Scientist: The target is a DUF2188 domain-containing protein from unclassified Mesotoga: MDHHEELRKIPSISEEIIENIYHVRPHEGSWIVDHESEERIIHRFDEKDDTITAASELAGSSPEGKLVIHDSKGNVDRDETVRIR

The starting antibody Fv, numbered sequentially along each chain, is: VH: QVQLQQPGAELVKPGASVKLSCKASGYTFTDFAINWVKQRPGQGLEWIGNIFPELGVAHYNEKFKNKATLTVDTSSSTAYMQLSSLTSDDSAVYYCANFFVRSAYWGQGTLVTVSA VL: DIVMTQAAPSVPVTPGESVSISCRSSKSLVQGYIPTLLYWFLQRPGQSPQLLIYRVSNRASGVPDRFSGSGSGTAFTLRISRVEAEDVGVYYCLQLMEFPYTFGAGTKLELK

Predicted starting complex, target first:
Amino acid sequence: MDHHEELRKIPSISEEIIENIYHVRPHEGSWIVDHESEERIIHRFDEKDDTITAASELAGSSPEGKLVIHDSKGNVDRDETVRIR
Amino acid sequence: QVQLQQPGAELVKPGASVKLSCKASGYTFTDFAINWVKQRPGQGLEWIGNIFPELGVAHYNEKFKNKATLTVDTSSSTAYMQLSSLTSDDSAVYYCANFFVRSAYWGQGTLVTVSA
Amino acid sequence: DIVMTQAAPSVPVTPGESVSISCRSSKSLVQGYIPTLLYWFLQRPGQSPQLLIYRVSNRASGVPDRFSGSGSGTAFTLRISRVEAEDVGVYYCLQLMEFPYTFGAGTKLELK
Repeated sequence: MDHHEELRKIPSISEEIIENIYHVRPHEGSWIVDHESEERIIHRFDEKDDTITAASELAGSSPEGKLVIHDSKGNVDRDETVRIR
Repeated sequence: QVQLQQPGAELVKPGASVKLSCKASGYTFTDFAINWVKQRPGQGLEWIGNIFPELGVAHYNEKFKNKATLTVDTSSSTAYMQLSSLTSDDSAVYYCANFFVRSAYWGQGTLVTVSA
Repeated sequence: DIVMTQAAPSVPVTPGESVSISCRSSKSLVQGYIPTLLYWFLQRPGQSPQLLIYRVSNRASGVPDRFSGSGSGTAFTLRISRVEAEDVGVYYCLQLMEFPYTFGAGTKLELK
């Protein structure tokens, strides 16, 4: 942060602004947790509540973590903001 | 089979630091947080903090934020807790644990004894 | 911080009795559509804690069905029907709703 302002990448600066959003959605007969900006599946469970439980911990790992819950057809059902201290 | 392996005991002097290890096996290390819990002899459980290995992000109980430092080494699936400026109040068993959705796994605990 | 209160520090029981262990939170553990992350652990003498109940009322794998959990909001109960000698130990509730995670002070189950 000190003496190399000319070499600072703009994407590095903007990454601190990106919201930390996790999704709980149906996938191939199960439920998954994935991150808004990533394509990989983080968790998979047969039950929705188990999946929400796992996703809640991940979303809570950052101050502005957000959990987006989808219904069984894949539509956004509810938004939940995980409480961060 | 999920296991969290901790050394059994550490004997340390007042004012020193100690770094406790917790080696995880039997699951994908980066999928779940590692929690650290203190238990003084004959007393209850106190949550110290946790660390999310994928992100390297730690959260601390305010009581311990100037005492404990949590780190991970994902290449060895090992979590660490460093305790600094040790006093007799730090003598306790320290557990690492993960809280899976339907299950929880605890290490066997490390007994830290702070003695001149 | 959410304070978890187990009002009884110990409960003496006769084998075969049923008992209830209470846990209260200083703040409602209802948060939108998030499941209530209220967990119960048993710590037997000389052992690490083990999970009994996850999310208020669900038994962990291998836990006998004489253990049951109930409650909502700020009041939670662990019920043990027909207590056995192996049930001796300290029972803790734990909330995982918000940081810092907090345990109750524990309730020790002792045989008379």

Colleague: All structures and binding effects here are computed rather than measured.

Scientist: With methionine in place of light Ile34, in CDR-L1, is the predicted complex more or less stable?

Colleague: About equally stable, so isoleucine stays. It only grazes the target, whereas methionine rests against target Ile52 and Ser56. Contacts elsewhere both form and break, perhaps cancelling out.

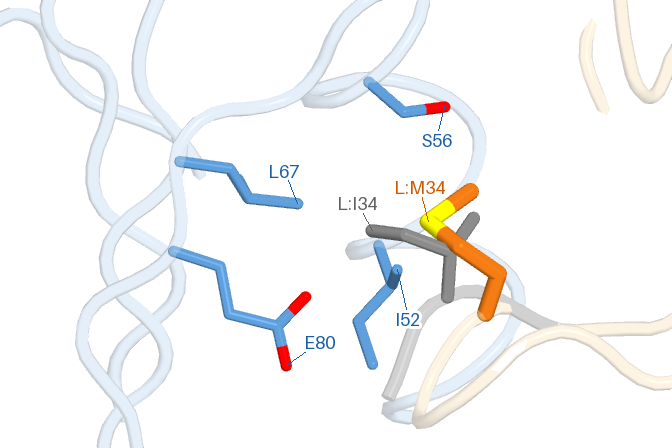
Methionine (orange) in place of light Ile34 (gray), with target Ile52, Ser56, Leu67 and Glu80 (blue). These views use one predicted model apiece and draw its polar contacts as dashes; some don't hold up in repeat predictions, and the text doesn't count them.

Scientist: Quick check on aspartate in place of light Gly32: gain, loss, or wash?

Colleague: A predicted wash, and glycine stays. Glycine brushes target Glu80, and aspartate finds no lasting partner.

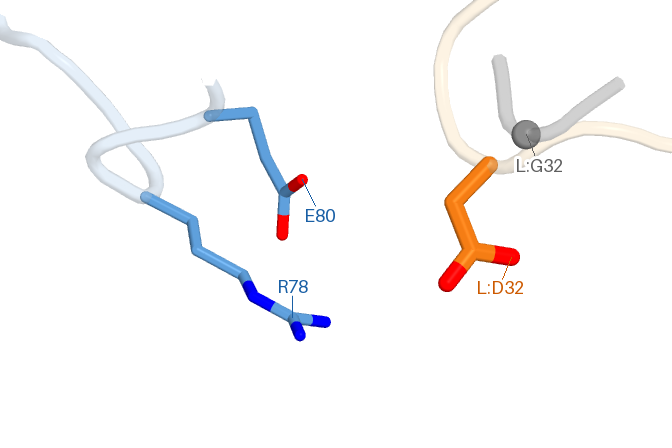
Aspartate in place of light Gly32, with target Arg78 and Glu80.

Scientist: What is the expected affinity change for glutamate in place of light Tyr33?

Colleague: An increase, making this mutant the current lead. Tyrosine lies against target Ile69, Arg78 and Glu80, with a backbone hydrogen bond to the last. Glutamate keeps the Ile69 contact and forms a salt bridge with target Lys48, which probably outweighs the lost contacts and the like charge of nearby target Asp79.

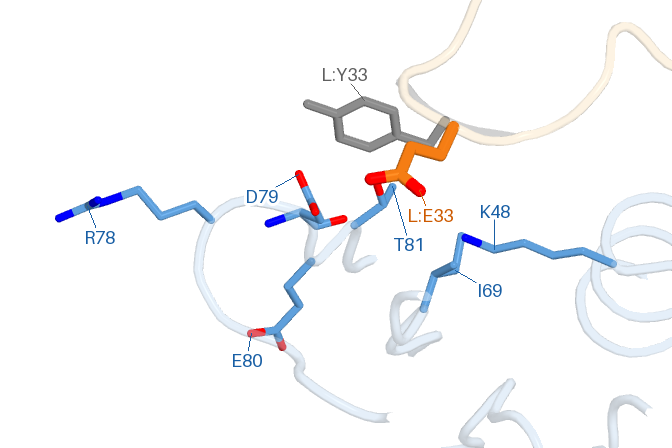
Glutamate in place of light Tyr33, with target Lys48, Ile69, Asp79 and Glu80.

Scientist: Which direction does predicted affinity move with aspartate in place of light Glu33?

Colleague: Downward, so glutamate stays. Aspartate loses target Lys48 and Ile69 and sits near the target's acidic Glu80. It has the same charge but is one carbon shorter, so reach appears to matter.

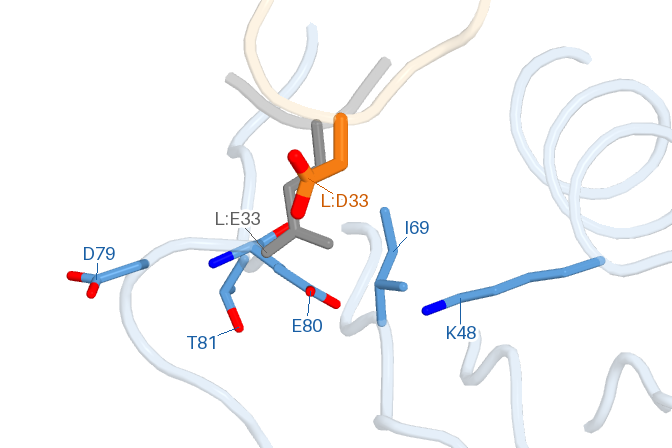
Aspartate in place of light Glu33, with target Lys48, Ile69 and Glu80.

Scientist: If leucine goes in place of light Gln31, is the modelled complex more or less stable?

Colleague: More stable, and this becomes the current lead. Glutamine's hydrogen bond to the backbone of target Arg83 gives way to packing against target Val82. Burying nonpolar surface plausibly pays more than a bond that water can also supply.

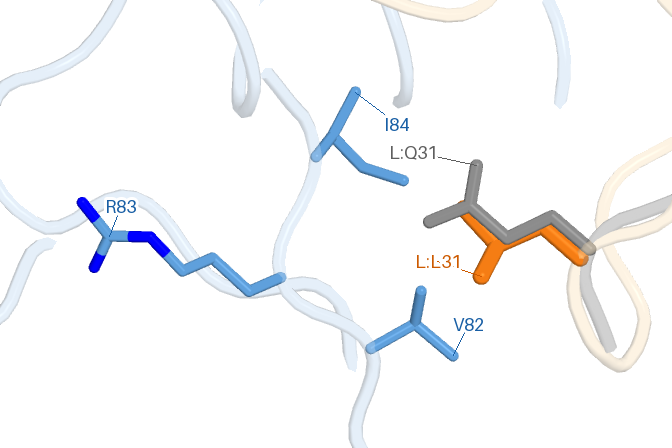
Leucine in place of light Gln31, with target Val82, Arg83 and Ile84.

Scientist: Leucine in place of heavy Phe52, in CDR-H2, together with proline in place of heavy Val101, in CDR-H3: gain, loss, or wash?

Colleague: A predicted gain, and both join the current lead. Leucine keeps phenylalanine's contacts with target Leu58 and Ser61 but drops Glu57. Proline, like valine, meets target Phe45, Asp50, Thr53 and Ala54. It may stiffen the loop, but the contacts don't explain the gain, and neither mutation can be credited alone.

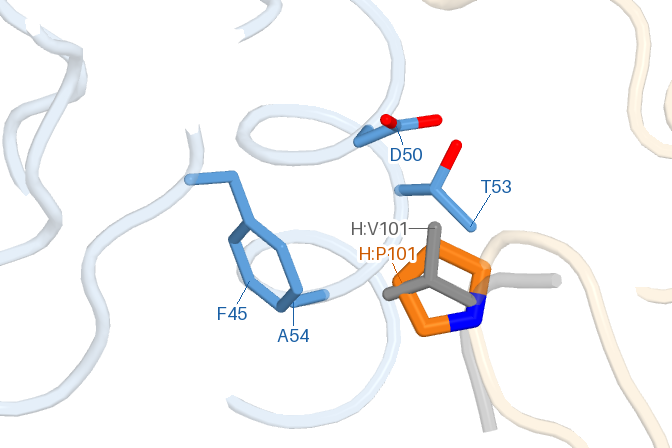
Proline in place of heavy Val101, with target Phe45, Asp50, Thr53 and Ala54.

Scientist: What affinity change is expected for threonine in place of light Ile34?

Colleague: A large decrease. In the current lead, isoleucine nestles among target Ile52, Val82 and Ile84. The smaller, polar threonine only skims this hydrophobic patch, probably leaving it poorly covered. Light Glu33 also loses its contact with target Ile69.

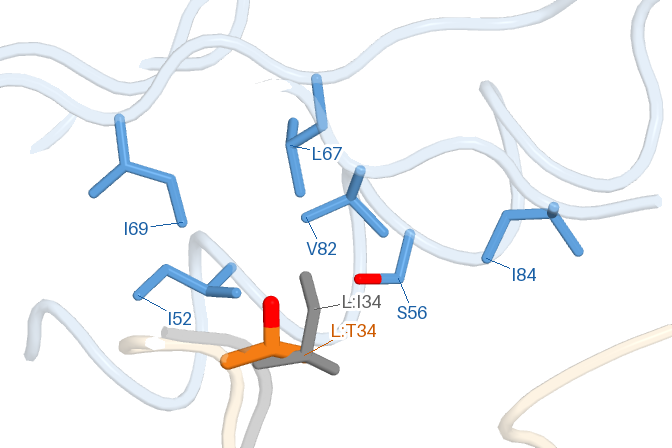
Threonine in place of light Ile34, with target Ile52, Val82 and Ile84.

Scientist: Which way does computed affinity move with tyrosine in place of heavy Arg102, in CDR-H3?

Colleague: Sharply downward. Arginine lies against target Asp50 and forms a salt bridge that neutral tyrosine cannot make. That is a likely cause, though the mutant's placement is too uncertain to describe its contacts.

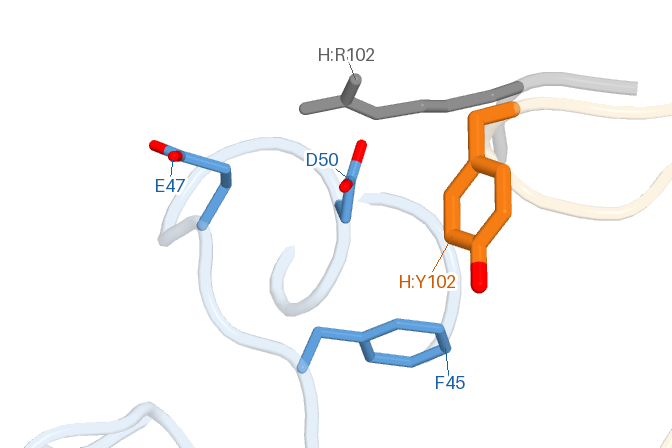
Tyrosine in place of heavy Arg102, with target Phe45, Glu47 and Asp50.

Scientist: With glycine in place of heavy Leu52 and methionine in place of light Ile34, is the predicted complex more or less stable?

Colleague: Much less stable, so neither is kept. Glycine loses target Leu58 and hardly reaches Ser61, while methionine holds target Ile52 and Ile84 but loses Val82. Methionine's neutral result in the starting design points toward the missing leucine side chain, but its surroundings have since changed, so either mutation could contribute.

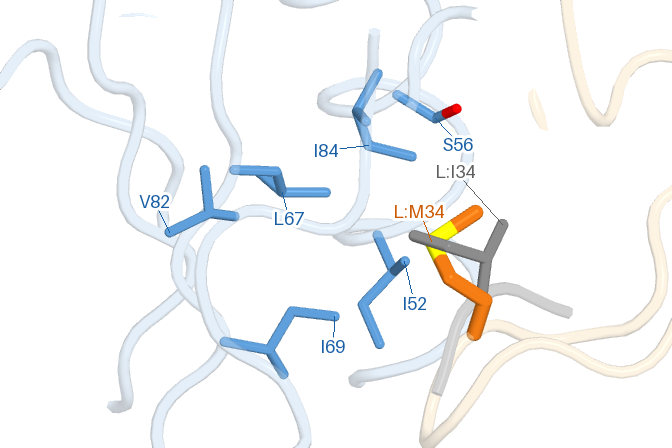
Methionine in place of light Ile34, with target Ile52, Val82 and Ile84.

Scientist: Quick check on isoleucine in place of heavy Asp31, in CDR-H1: gain, loss, or wash?

Colleague: A predicted wash, so aspartate stays. Both touch target His43. Isoleucine adds a backbone hydrogen bond there and a contact with target Ile42, and it is unclear why these bring no benefit.

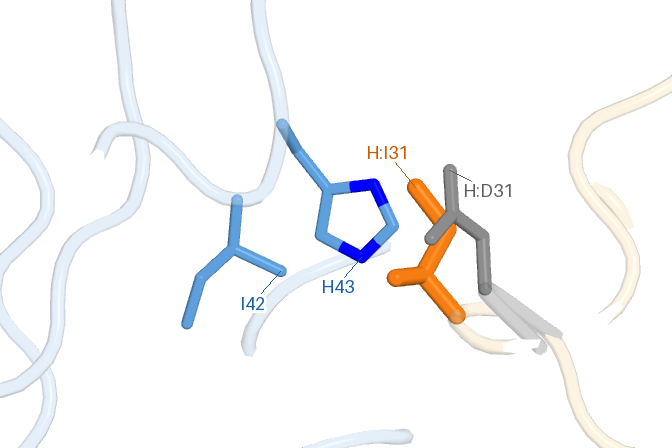
Isoleucine in place of heavy Asp31, with target Ile42 and His43.

Scientist: What is the expected affinity change for isoleucine in place of heavy Arg102?

Colleague: A large decrease. The salt bridge to target Asp50 disappears, and isoleucine scarcely reaches that residue. A short hydrocarbon seems a poor partner for this acidic spot.

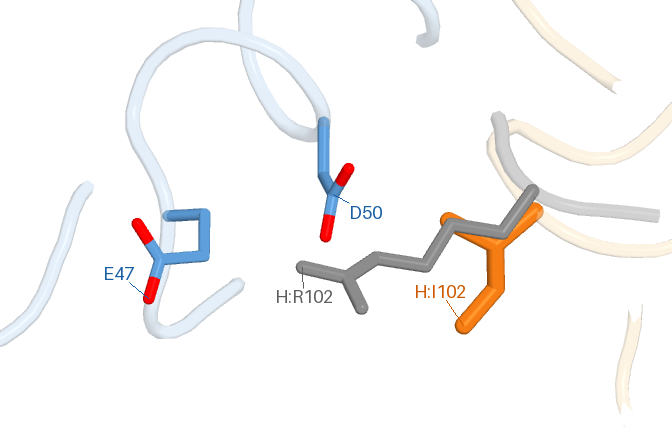
Isoleucine in place of heavy Arg102, with target Glu47 and Asp50.

Scientist: Where does predicted affinity go with histidine in place of heavy Arg102?

Colleague: Downward, so arginine stays. Histidine still rests against target Asp50, with a hydrogen bond replacing the salt bridge. Being polar but mostly uncharged, it may preserve part of the interaction, which would fit a milder loss than with tyrosine or isoleucine.

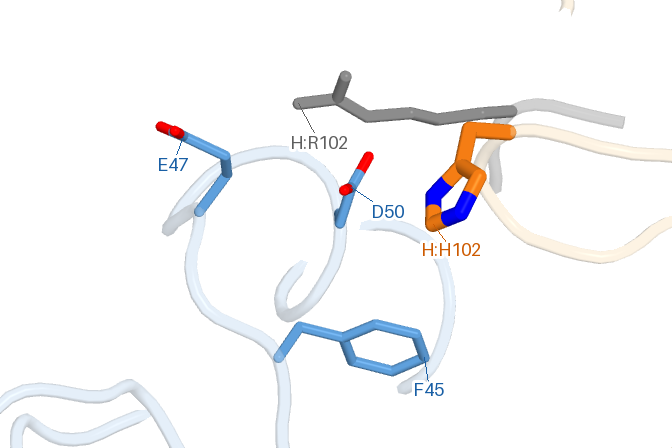
Histidine in place of heavy Arg102, with target Phe45, Glu47 and Asp50.

Scientist: With isoleucine in place of light Phe99, in CDR-L3, is the modelled complex more or less stable?

Colleague: Less stable. Phenylalanine covers target Gly60, whereas isoleucine only brushes target Gly60, Ser61 and Arg85. A flat ring probably fits better over the backbone that glycine leaves exposed.

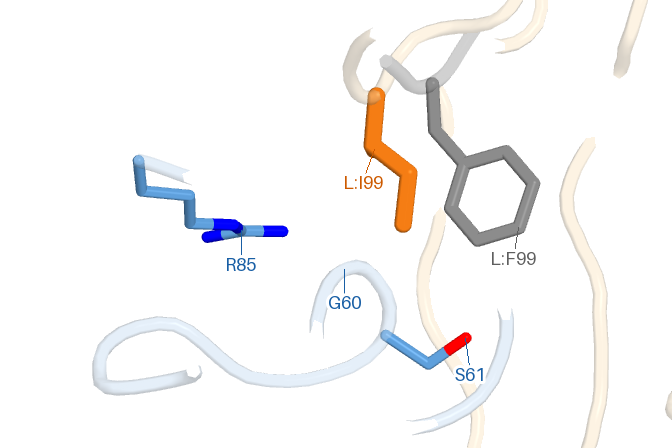
Isoleucine in place of light Phe99, with target Gly60, Ser61 and Arg85.

Scientist: Leucine in place of heavy Glu54, in CDR-H2: gain, loss, or wash?

Colleague: A computed wash, and glutamate stays. Its salt bridge with target Arg40 is traded for faint contacts with target Ile42 and Leu58, suggesting that this bridge adds little overall.

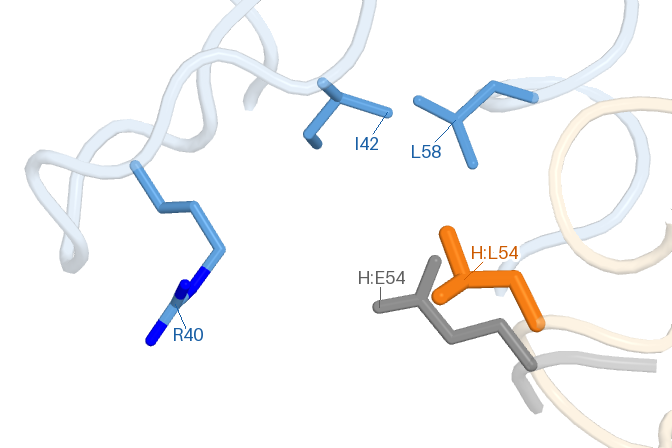
Leucine in place of heavy Glu54, with target Arg40, Ile42 and Leu58.

Scientist: What affinity change is expected for aspartate in place of light Arg55, in CDR-L2?

Colleague: A large decrease. Arginine touches target Asp49, forms a salt bridge with Asp50 and hydrogen-bonds to Thr53. The mutant has no reliable modelled position, but an acid facing two target aspartates would presumably be repelled.

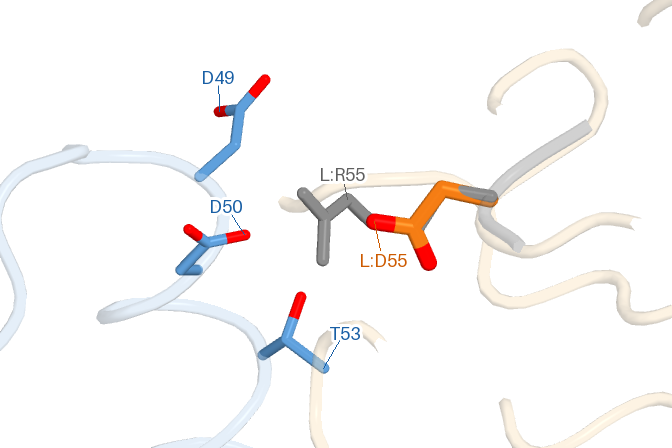
Aspartate in place of light Arg55, laid onto the earlier design's pose, with target Asp49, Asp50 and Thr53.

Scientist: Which direction does predicted affinity move with isoleucine in place of heavy Phe32, in CDR-H1?

Colleague: Downward. Phenylalanine leans on target His43, while isoleucine only grazes target Glu57. Losing the aromatic contact probably costs more than heavy Asp31 recovers through a new backbone hydrogen bond to that histidine.

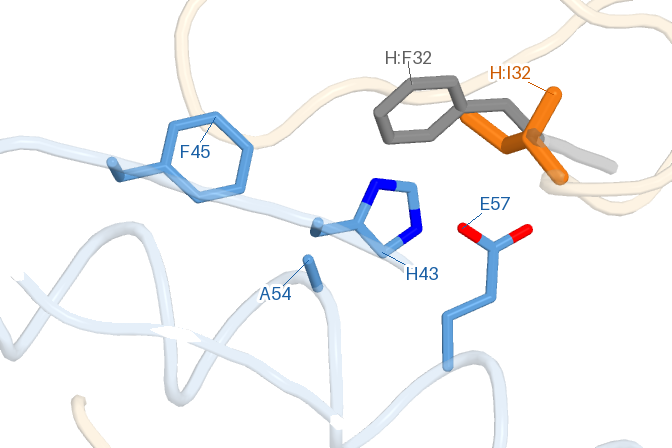
Isoleucine in place of heavy Phe32, with target His43, Phe45 and Glu57.

Scientist: If tyrosine goes in place of light Leu37, in CDR-L1, is the computed complex more or less stable?

Colleague: Much less stable, so leucine stays. It sits against Thr53 on the target's helix. The bulkier tyrosine may not fit there, but that is conjecture, because this mutant cannot be placed with confidence.

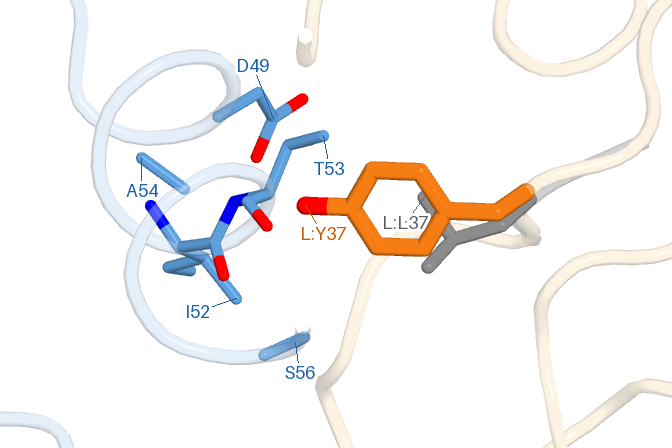
Tyrosine in place of light Leu37, laid onto the earlier design's pose, with target Asp49, Ile52 and Thr53.

Scientist: Which design comes out best overall?

Colleague: The one carrying light Leu31 and Glu33 with heavy Leu52 and Pro101. It is predicted to bind far better than the start, with a confidently modelled interface: VH: QVQLQQPGAELVKPGASVKLSCKASGYTFTDFAINWVKQRPGQGLEWIGNILPELGVAHYNEKFKNKATLTVDTSSSTAYMQLSSLTSDDSAVYYCANFFPRSAYWGQGTLVTVSA VL: DIVMTQAAPSVPVTPGESVSISCRSSKSLVLGEIPTLLYWFLQRPGQSPQLLIYRVSNRASGVPDRFSGSGSGTAFTLRISRVEAEDVGVYYCLQLMEFPYTFGAGTKLELK

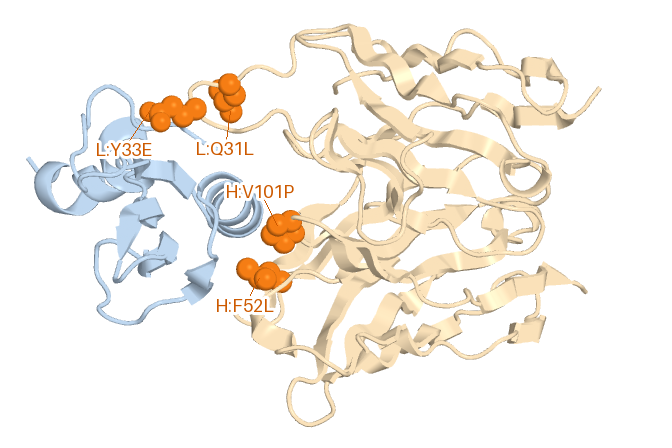
The final complex, with the target pale blue, the binder pale orange and side chains that differ from the start as orange spheres.

Scientist: So what does this target want from a binder?

Colleague: The predictions favor long, positive side chains at target Asp50, supplied by heavy Arg102 and light Arg55, and an acid long enough to reach target Lys48, supplied by light Glu33. They favor hydrophobic residues at light 31 and 34 over the patch formed by target Ile52, Val82 and Ile84. Along the target's helix, they prefer light Leu37 and the pairing of heavy Leu52 with Pro101. Aromatic rings do better than isoleucine at heavy 32, against target His43, and at light 99, against target Gly60.

They argue against replacing either arginine, shortening light Glu33, making light 34 small and polar, or putting tyrosine at light 37, and less certainly against glycine at heavy 52. Light 32, heavy 31 and heavy 54 look more forgiving, though each judgment rests on a single mutation.